# Reading a Nanobody Interface on Acetolactate Synthase Small Subunit

One isoleucine sets the character of this site. It sits mid-strand on the target, its greasy side chain beside a helix that carries two lysines, and the backbone around it is free to pair with a strand from a partner. A binder here has to satisfy oily surface, positive charge and exposed backbone at once.

The target is the small subunit of acetolactate synthase from Rhodanobacteraceae, an enzyme family that works in branched-chain amino acid synthesis. The binder is a nanobody, numbered sequentially along the chain shown. All structures and outcomes here are computed, and none has been tested in the laboratory.

Target sequence: MRHLISMLLQNEAGALSRVAGLFASRGYNIESLTVAATQDIDASRLTLVVFGDDTVVEQIIKQTAKLVDVIEIAEITRREHVERELLVARVDAEAVAIDACLAQFGGRLLQRSGDQSVAEFTGRADEVDAFLDALGQAGDIVDHARSGIAAIERPTAACQK

Starting nanobody: QVQLVESGGGLVQPGGSLRLSCAASGITIKDQWVGWYRQAPGKQRELVARSSSDGGTEYADSVKGRFTISRDNDKSTVYLQMNSLKPEDTAVYYCNIIEANPGRLTYKSSWGQGTQVTVSS

The two are predicted to dock like this:
Amino acid sequence: MRHLISMLLQNEAGALSRVAGLFASRGYNIESLTVAATQDIDASRLTLVVFGDDTVVEQIIKQTAKLVDVIEIAEITRREHVERELLVARVDAEAVAIDACLAQFGGRLLQRSGDQSVAEFTGRADEVDAFLDALGQAGDIVDHARSGIAAIERPTAACQK
Amino acid sequence: QVQLVESGGGLVQPGGSLRLSCAASGITIKDQWVGWYRQAPGKQRELVARSSSDGGTEYADSVKGRFTISRDNDKSTVYLQMNSLKPEDTAVYYCNIIEANPGRLTYKSSWGQGTQVTVSS
């Protein structure tokens, strides 16, 4: 089963390596890992997508919570949350065909040079997959990159800011 | 907001005893994971003792039989009784509370600012 795990890490050397090492030492398959700074200069948000049995994932979450580097950790898959993934793709296709894909999905043209277009789309992972499929039917995908998942839980209590 | 304040550190001779206290405010500690860590100069912070909400305890091998973690839930206070102190126990000691919400699989860690323990003759 897919599990979406969000954590706050202290900005200490080796913090990310210790978290990733704990998952690797336990044989978990990490599908996606993203990390970026927060407004707090001492903390970064790390978002993990893993596949595993609910009981097994529960145990790794508890063990990860005990790491000194981990300020907060939560499994948010079944809670109300927002998730997004950014895609950029270079496609060899007719301009009109790419423009139709962009209009259909709400993507953006970043650059066009000859028969190649650079497209951008942001959405859920399944929507990114559908956009890639549409681009592949419109032409040849020369190259592409996905950012991985950014996710935040919808608020359920007052925010202290 | 959660605040943790350690006290009870100081200078003690080898073989002596100290009792550390950690006063917690902004949190009820009854169902939480509470613990003590220490950090000597140039070393990483290490676990000394942990007490889980179900009453289980865990001690570093270097302190087993000498140190005892306890808590008073009514006073929201965590204790570390340190007996038979050795120079190797010299460190800053930190209180840690992990706010556990198992139903939401959510865990949040809070730390105190530390109290110095020095063991020397």

That isoleucine is the target's I73. In the starting model, the nanobody's CDR3 runs alongside the target strand from I71 to E75, with L105, Y107 and S109 pairing backbone to backbone. Y107 also covers I61, K62, A65 and I73. W33 in CDR1 and R50 in CDR2 lie against the helix, while framework residues Y37, R45 and W111 rest on V68.

## CDR3 along the target strand

The first variant is L105K/T106A/Y107T, three neighboring swaps in CDR3. It scores far below the baseline, which stays as it was. Before the change, L105 sits against E58, I61 and E75, T106 touches A74 and hydrogen-bonds to R79, and Y107 fills the space by I73. The new model settles on no reliable pose. A likely factor is the loss of greasy and aromatic surface, though the three swaps can't be separated.

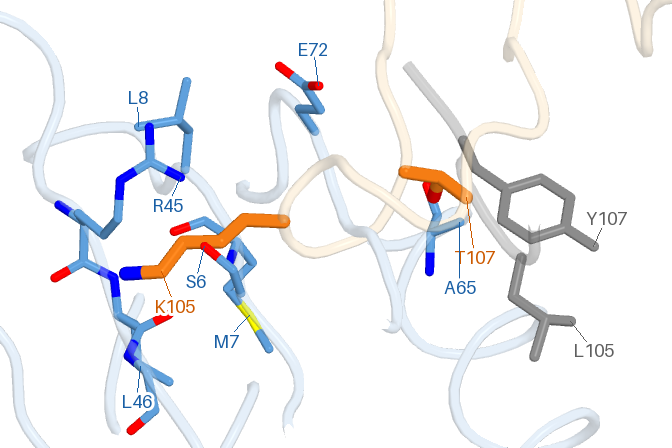
Y107T and L105K laid onto the earlier design's pose, near target residues A65 and E72, with the old side chains gray, the new ones orange and the target's blue. Only one of the repeated predictions is pictured each time, with dashes for its possible hydrogen bonds; the description keeps to bonds found in a majority of the models.

G56S/P102E pairs a CDR2 swap with one near the start of the CDR3 contact stretch. Predicted binding is improved, and both swaps join the baseline. Neither original residue has a steady contact with the target, and S56 still has none. E102, however, forms a salt bridge with the target's K62. An acid facing a lysine is a natural match, so this new contact may account for the gain, but the pair was not split.

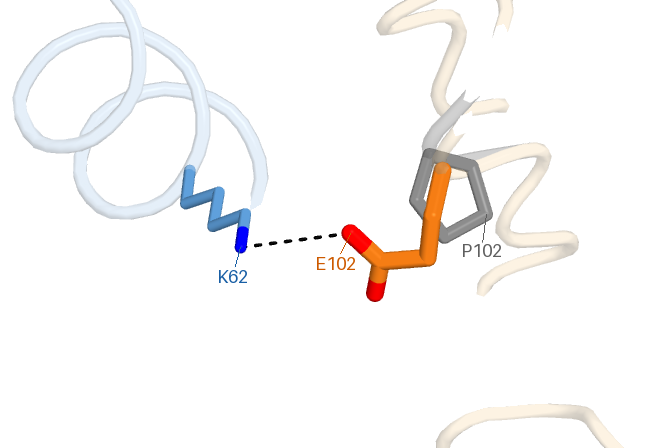
P102E beside the target's K62.

Next comes L105R/S109W, at two of the strand-pairing positions. It ranks far worse, and the baseline is kept. On paper the contacts look rich: R105 forms salt bridges with D54, E58 and E75, and W109 packs on K66, L67 and V68 while its side chain hydrogen-bonds to the backbone of A65 and V70. Both residues keep their strand pairing. Against that, R105 comes close to the like-charged R78, and the binder's Y37 loses a hydrogen bond to the backbone of K66. These losses look too small to explain the size of the drop.

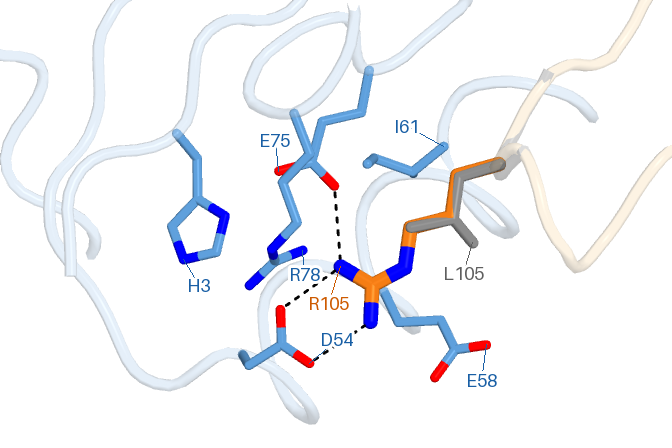
L105R among the target's D54, E58, E75 and R78.

## The helix face and its neighbors

W33Q/T106N changes CDR1 and CDR3 together. The variant is computed to be strongly unfavorable, and neither swap is carried forward. W33 lies flat against K62 and K66 in the baseline, and T106 touches A74 and hydrogen-bonds to R79. With both replaced, no dependable pose emerges. Glutamine offers less broad, nonpolar surface than tryptophan to the lysines' long chains, which may contribute, but T106N could matter as much.

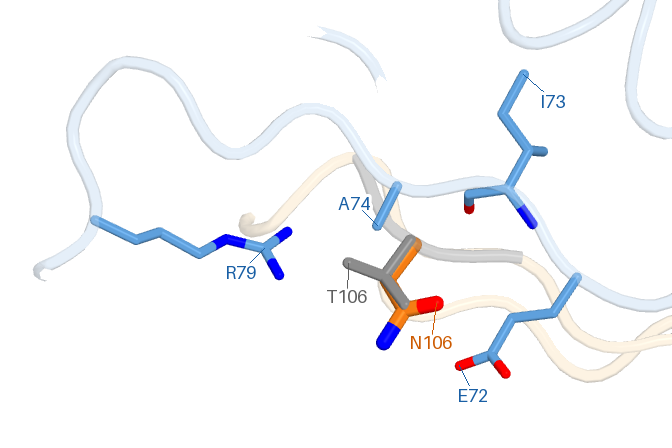
T106N near the target's E72, I73, A74 and R79.

I98L/E102I works at the beginning of CDR3, where I98 packs on K66 and E102 holds its salt bridge with K62. By the score it is much inferior, and the baseline stands. The model no longer places the binder with confidence. Isoleucine at 102 has no charge to offer K62, which fits the result, while I98L is a gentler change in shape whose share of the loss is unknown.

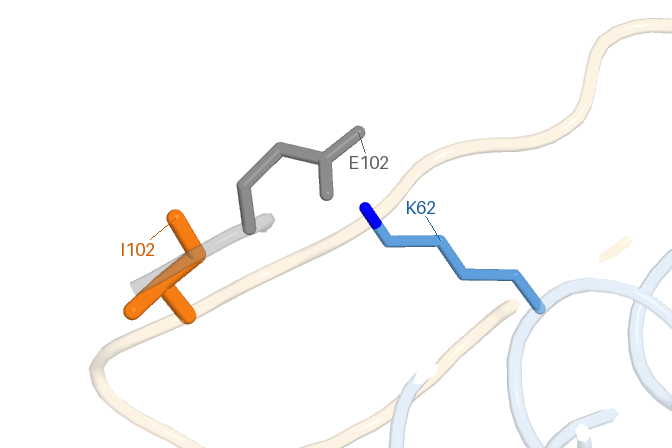
E102I laid onto the earlier design's pose, by the target's K62.

R50I/Y107F/S109T touches CDR2 once and CDR3 twice. It falls far below the baseline and is set aside. R50 packs on K66 despite sharing its positive charge, Y107 covers the I61 to I73 patch, and S109 pairs with I71 through its backbone. The individual changes look modest: R50I even removes a like charge, and Y107F removes only a hydroxyl. Yet the placement becomes unreliable, and the contacts don't say which swap is to blame.

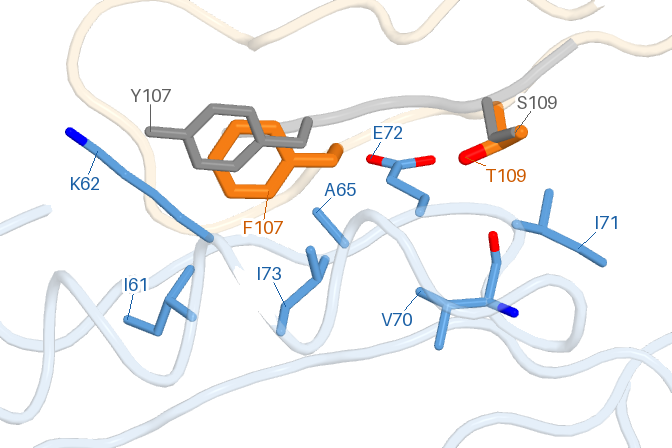
Y107F and S109T laid onto the earlier design's pose, near the target's I61, A65, I71 and I73.

With E58L/S109T, the first swap is in CDR2, where the binder's own E58 has no steady contact with the target, and the second returns to the strand-pairing serine. Predicted binding is greatly reduced, so the baseline does not move. Again the pose is not trustworthy. Threonine is only slightly larger than serine, and the binder's E58 was not touching anything on the target, so the contacts leave this result unexplained.

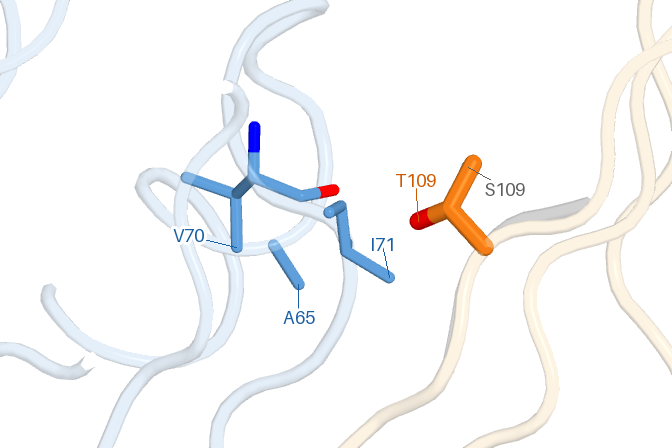
S109T laid onto the earlier design's pose, near the target's A65, V70 and I71.

## The arginine end of CDR3

R104N/L105Y/S109W replaces three CDR3 residues. It scores far below the baseline and is dropped. R104 is a busy residue: it packs on R79, hydrogen-bonds to it through its own backbone, and forms a salt bridge with E153, even though R79 carries the same charge. Asparagine is neutral and cannot keep that salt bridge, a plausible part of the loss. The new pose is too uncertain to show what Y105 or W109 would do.

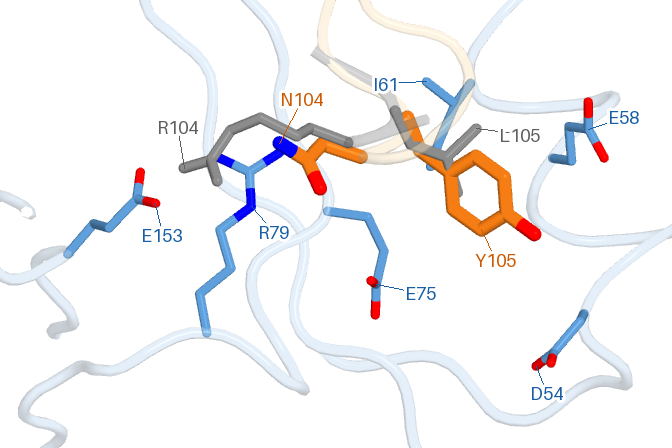
L105Y and R104N near the target's E58, E75, R79 and E153.

R104A/Y107G/K108S trims three CDR3 side chains down to small ones. The variant ranks far worse, and the baseline remains. K108 makes only slight contact with I71 and E72, so it has little to lose. R104 and Y107 have much more, and the model finds no firm placement without them. The simplest inference is that too much contact surface goes at once, though the split between the swaps is unknown.

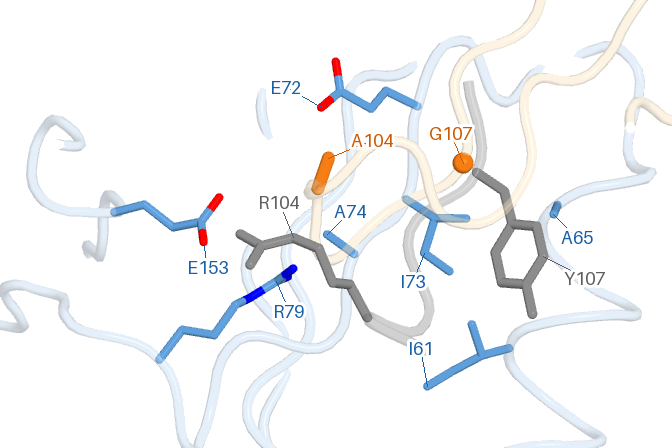
Y107G and R104A laid onto the earlier design's pose, near the target's I61, I73, R79 and E153.

R104S/S109D keeps the focus on CDR3. It is computed to be highly unfavorable, and neither swap is kept. Serine at 104 is short and uncharged, so it cannot replace the salt bridge to E153. S109D puts a negative charge where a small neutral residue had paired with I71. With no confident pose for the variant, its two effects cannot be told apart.

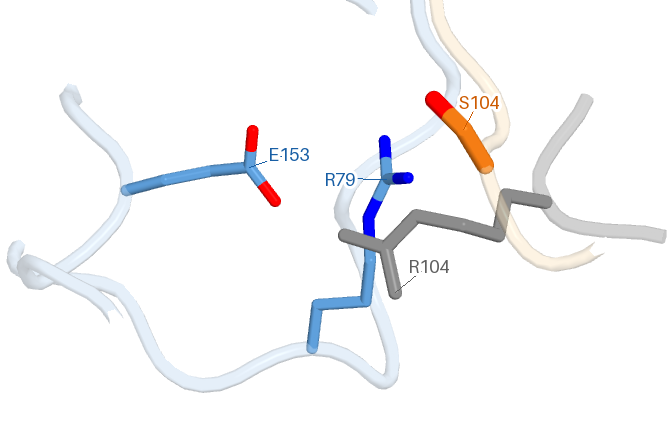
R104S laid onto the earlier design's pose, near the target's R79 and E153.

## CDR2 and the loop margins

D31Y/N101D changes one residue in CDR1 and one in CDR3. Predicted binding is essentially unchanged, and the baseline is retained. None of the four side chains, old or new, has a steady contact with the target. That suits the flat result: these positions appear to lie outside the working interface.

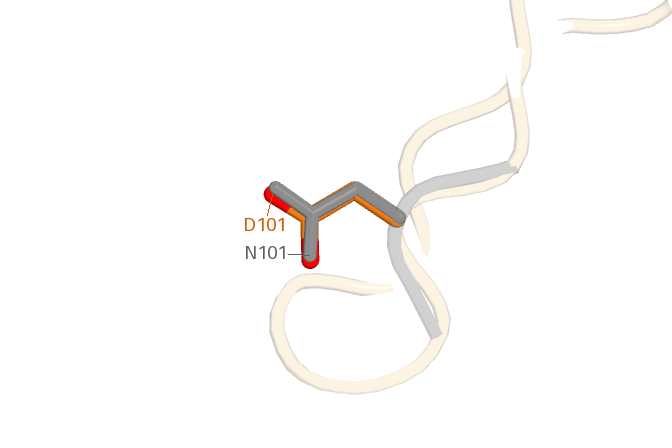
N101D, with no target residue close enough to be drawn.

R50L/L105F/Y107I swaps one CDR2 residue and two from the CDR3 strand. It ranks far below the baseline, which holds. All three replacements are greasy, and this part of the target does have greasy patches, yet the model loses its confident pose. Isoleucine cannot offer the combined ring and hydroxyl of Y107, one possible reason. R50L and L105F may also contribute.

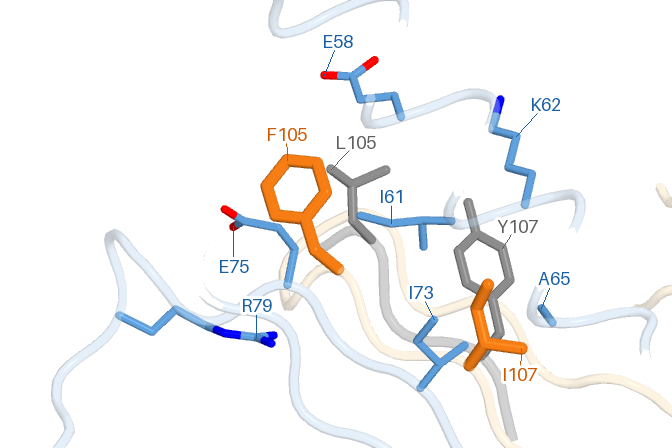
Y107I and L105F laid onto the earlier design's pose, near the target's E58, I61, I73 and E75.

K30R/S52E/G103E spans all three CDRs. This variant is superior by the score, and all three swaps enter the baseline. Before the change, none of these positions has a steady contact with the target. Afterward, E52 in CDR2 forms a salt bridge with K66, while R30 and E103 still touch nothing steadily. Opposite charges meeting at K66 are the likeliest source of the gain, but the swaps arrived together and the other two cannot be ruled out.

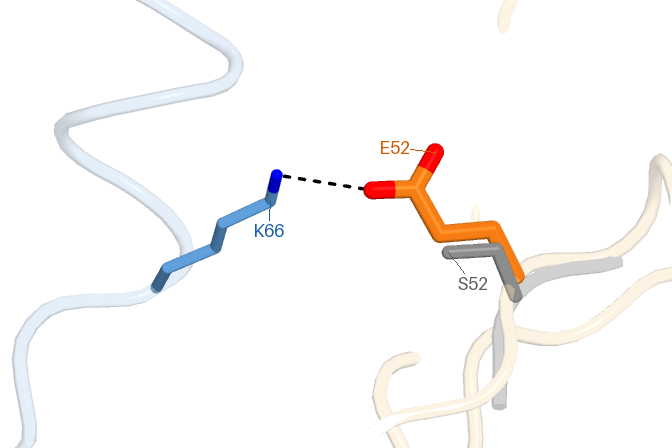
S52E beside the target's K66.

## Where helix and strand meet

R104E/L105R/Y107E brings three charged residues into CDR3. It is inferior by a wide margin, and the baseline stays. Here the pose can be read. E104 trades the salt bridge with E153 for one with R79, R105 forms salt bridges with D54 and E75, and E107 forms one with K62. Strand pairing survives at 105 and 107, but E107 no longer packs on I73. Putting charge in place of Y107's aromatic surface may cost more than the new salt bridges return.

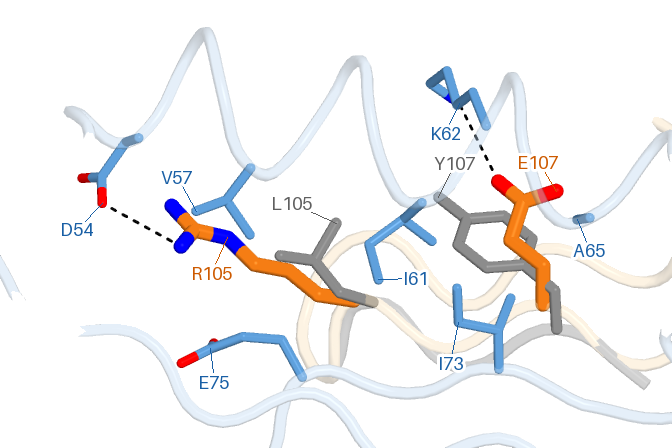
L105R and Y107E near the target's D54, K62, I73 and E75.

I98Y/Y107K/S109Y puts two larger aromatic residues and a lysine into CDR3. Predicted binding falls steeply, and nothing is carried forward. Lysine at 107 would sit near the target's K62, where like charges repel, a reasonable partial explanation. The pose is not reliable enough to judge either new tyrosine.

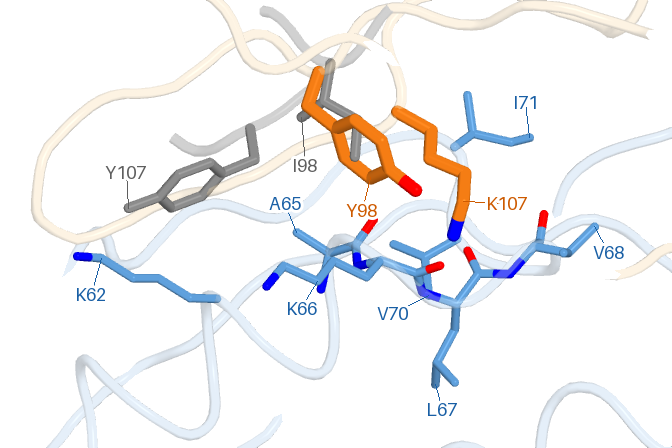
Y107K and I98Y laid onto the earlier design's pose, near the target's K62, A65, K66 and V70.

E52I/I98M/Y107F alters CDR2 and two CDR3 positions. It scores far below the baseline, which is left as it was. I52 loses the salt bridge with K66, and M98 packs on A65 instead of K66. F107 keeps every listed contact of Y107, including its pairing with I73. R50 gains a side-chain hydrogen bond to the backbone of K66, but Y37 loses its own. Losing the charge match at 52 fits the direction of the result, though perhaps not its full size.

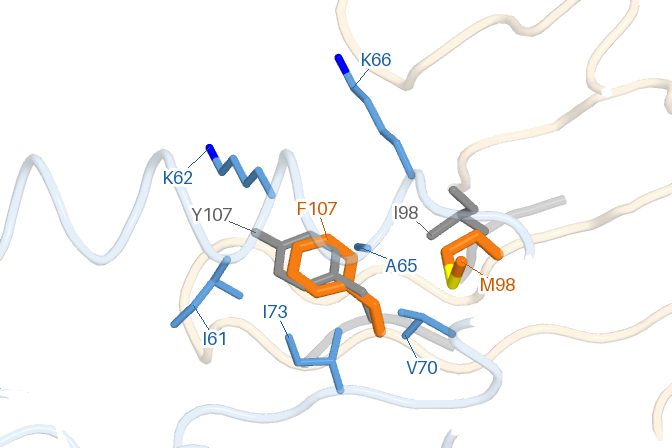
Y107F and I98M near the target's I61, A65, K66 and I73.

W33D/I98D/S109N makes one swap in CDR1 and two in CDR3. It ranks far worse and is not adopted. D33 and D98 make only faint contact, with K66 and A65 respectively. N109 keeps its pairing with I71 and adds side-chain hydrogen bonds to the backbone of A65 and V70, while W111 loses its packing on V68. The loss of nonpolar surface at 33 and 98 is a sensible reading, and the added hydrogen bonds do not make up for it.

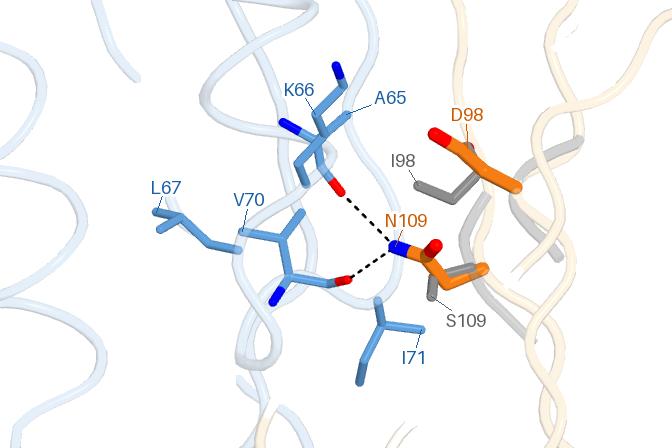
S109N and I98D near the target's A65, K66, V70 and I71.

R104N/L105K/Y107L takes in three CDR3 residues. Its score is far below the baseline, so the swaps are discarded. N104 still packs on R79 but has no salt bridge with E153. K105 loses both its packing and its strand pairing, and sits near the like-charged R78. L107 keeps all the listed contacts of Y107, while E102 loses its salt bridge with K62. Fewer charge matches are a likely part of the drop.

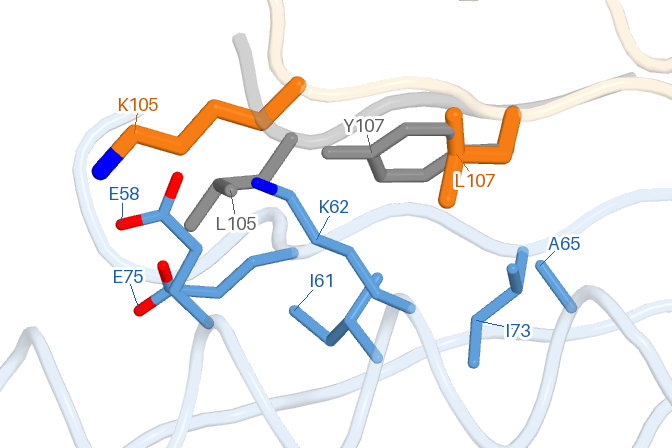
Y107L and L105K near the target's E58, I61, I73 and E75.

The overall best is therefore the baseline carrying G56S, P102E, K30R, S52E and G103E, computed to be far superior to the starting nanobody.

Final nanobody: QVQLVESGGGLVQPGGSLRLSCAASGITIRDQWVGWYRQAPGKQRELVARSESDGSTEYADSVKGRFTISRDNDKSTVYLQMNSLKPEDTAVYYCNIIEANEERLTYKSSWGQGTQVTVSS

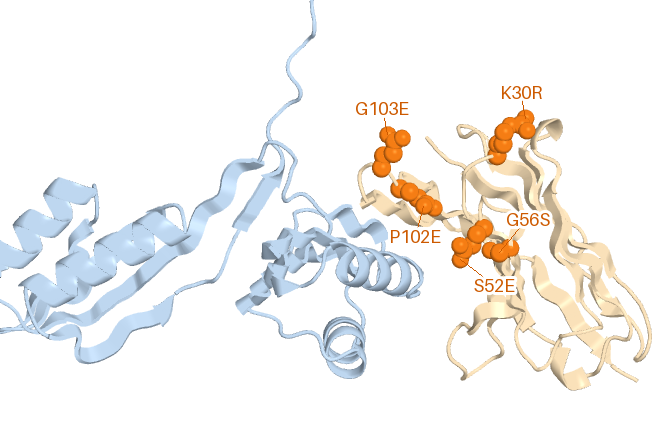
The whole final complex, with the target pale blue, the binder pale orange and the side chains that differ from the start shown as orange spheres.

## What this target wants from a binder

The predictions favor acids facing the helix lysines. E102 opposite K62 and E52 opposite K66 are the new contacts in the two improved variants, and variants that replace either one score far lower, always alongside other swaps.

They also favor keeping the CDR3 strand intact. At 107, tyrosine outranks every replacement tried, whether small, greasy or charged. Even phenylalanine and leucine, which can keep its listed contacts, appear only in losing variants. At 105, leucine's nonpolar side chain is favored over lysine, arginine, tyrosine and phenylalanine. At 104, arginine is favored for its salt bridge with E153, which no replacement is seen to keep. Serine at 109 is best left alone, for reasons the contacts don't reveal.

Around that strand, the predictions support broad, nonpolar W33 and I98 against the helix, along with T106 and R50, although the evidence for each comes only from combined swaps. Positions 31 and 101 look tolerant.

What to avoid is trading this fitted surface for extra polar contacts. Several losing variants gain salt bridges or hydrogen bonds and still rank far worse. The safer course, by these predictions, is to add charge where a binder residue touches nothing and a target lysine is within reach.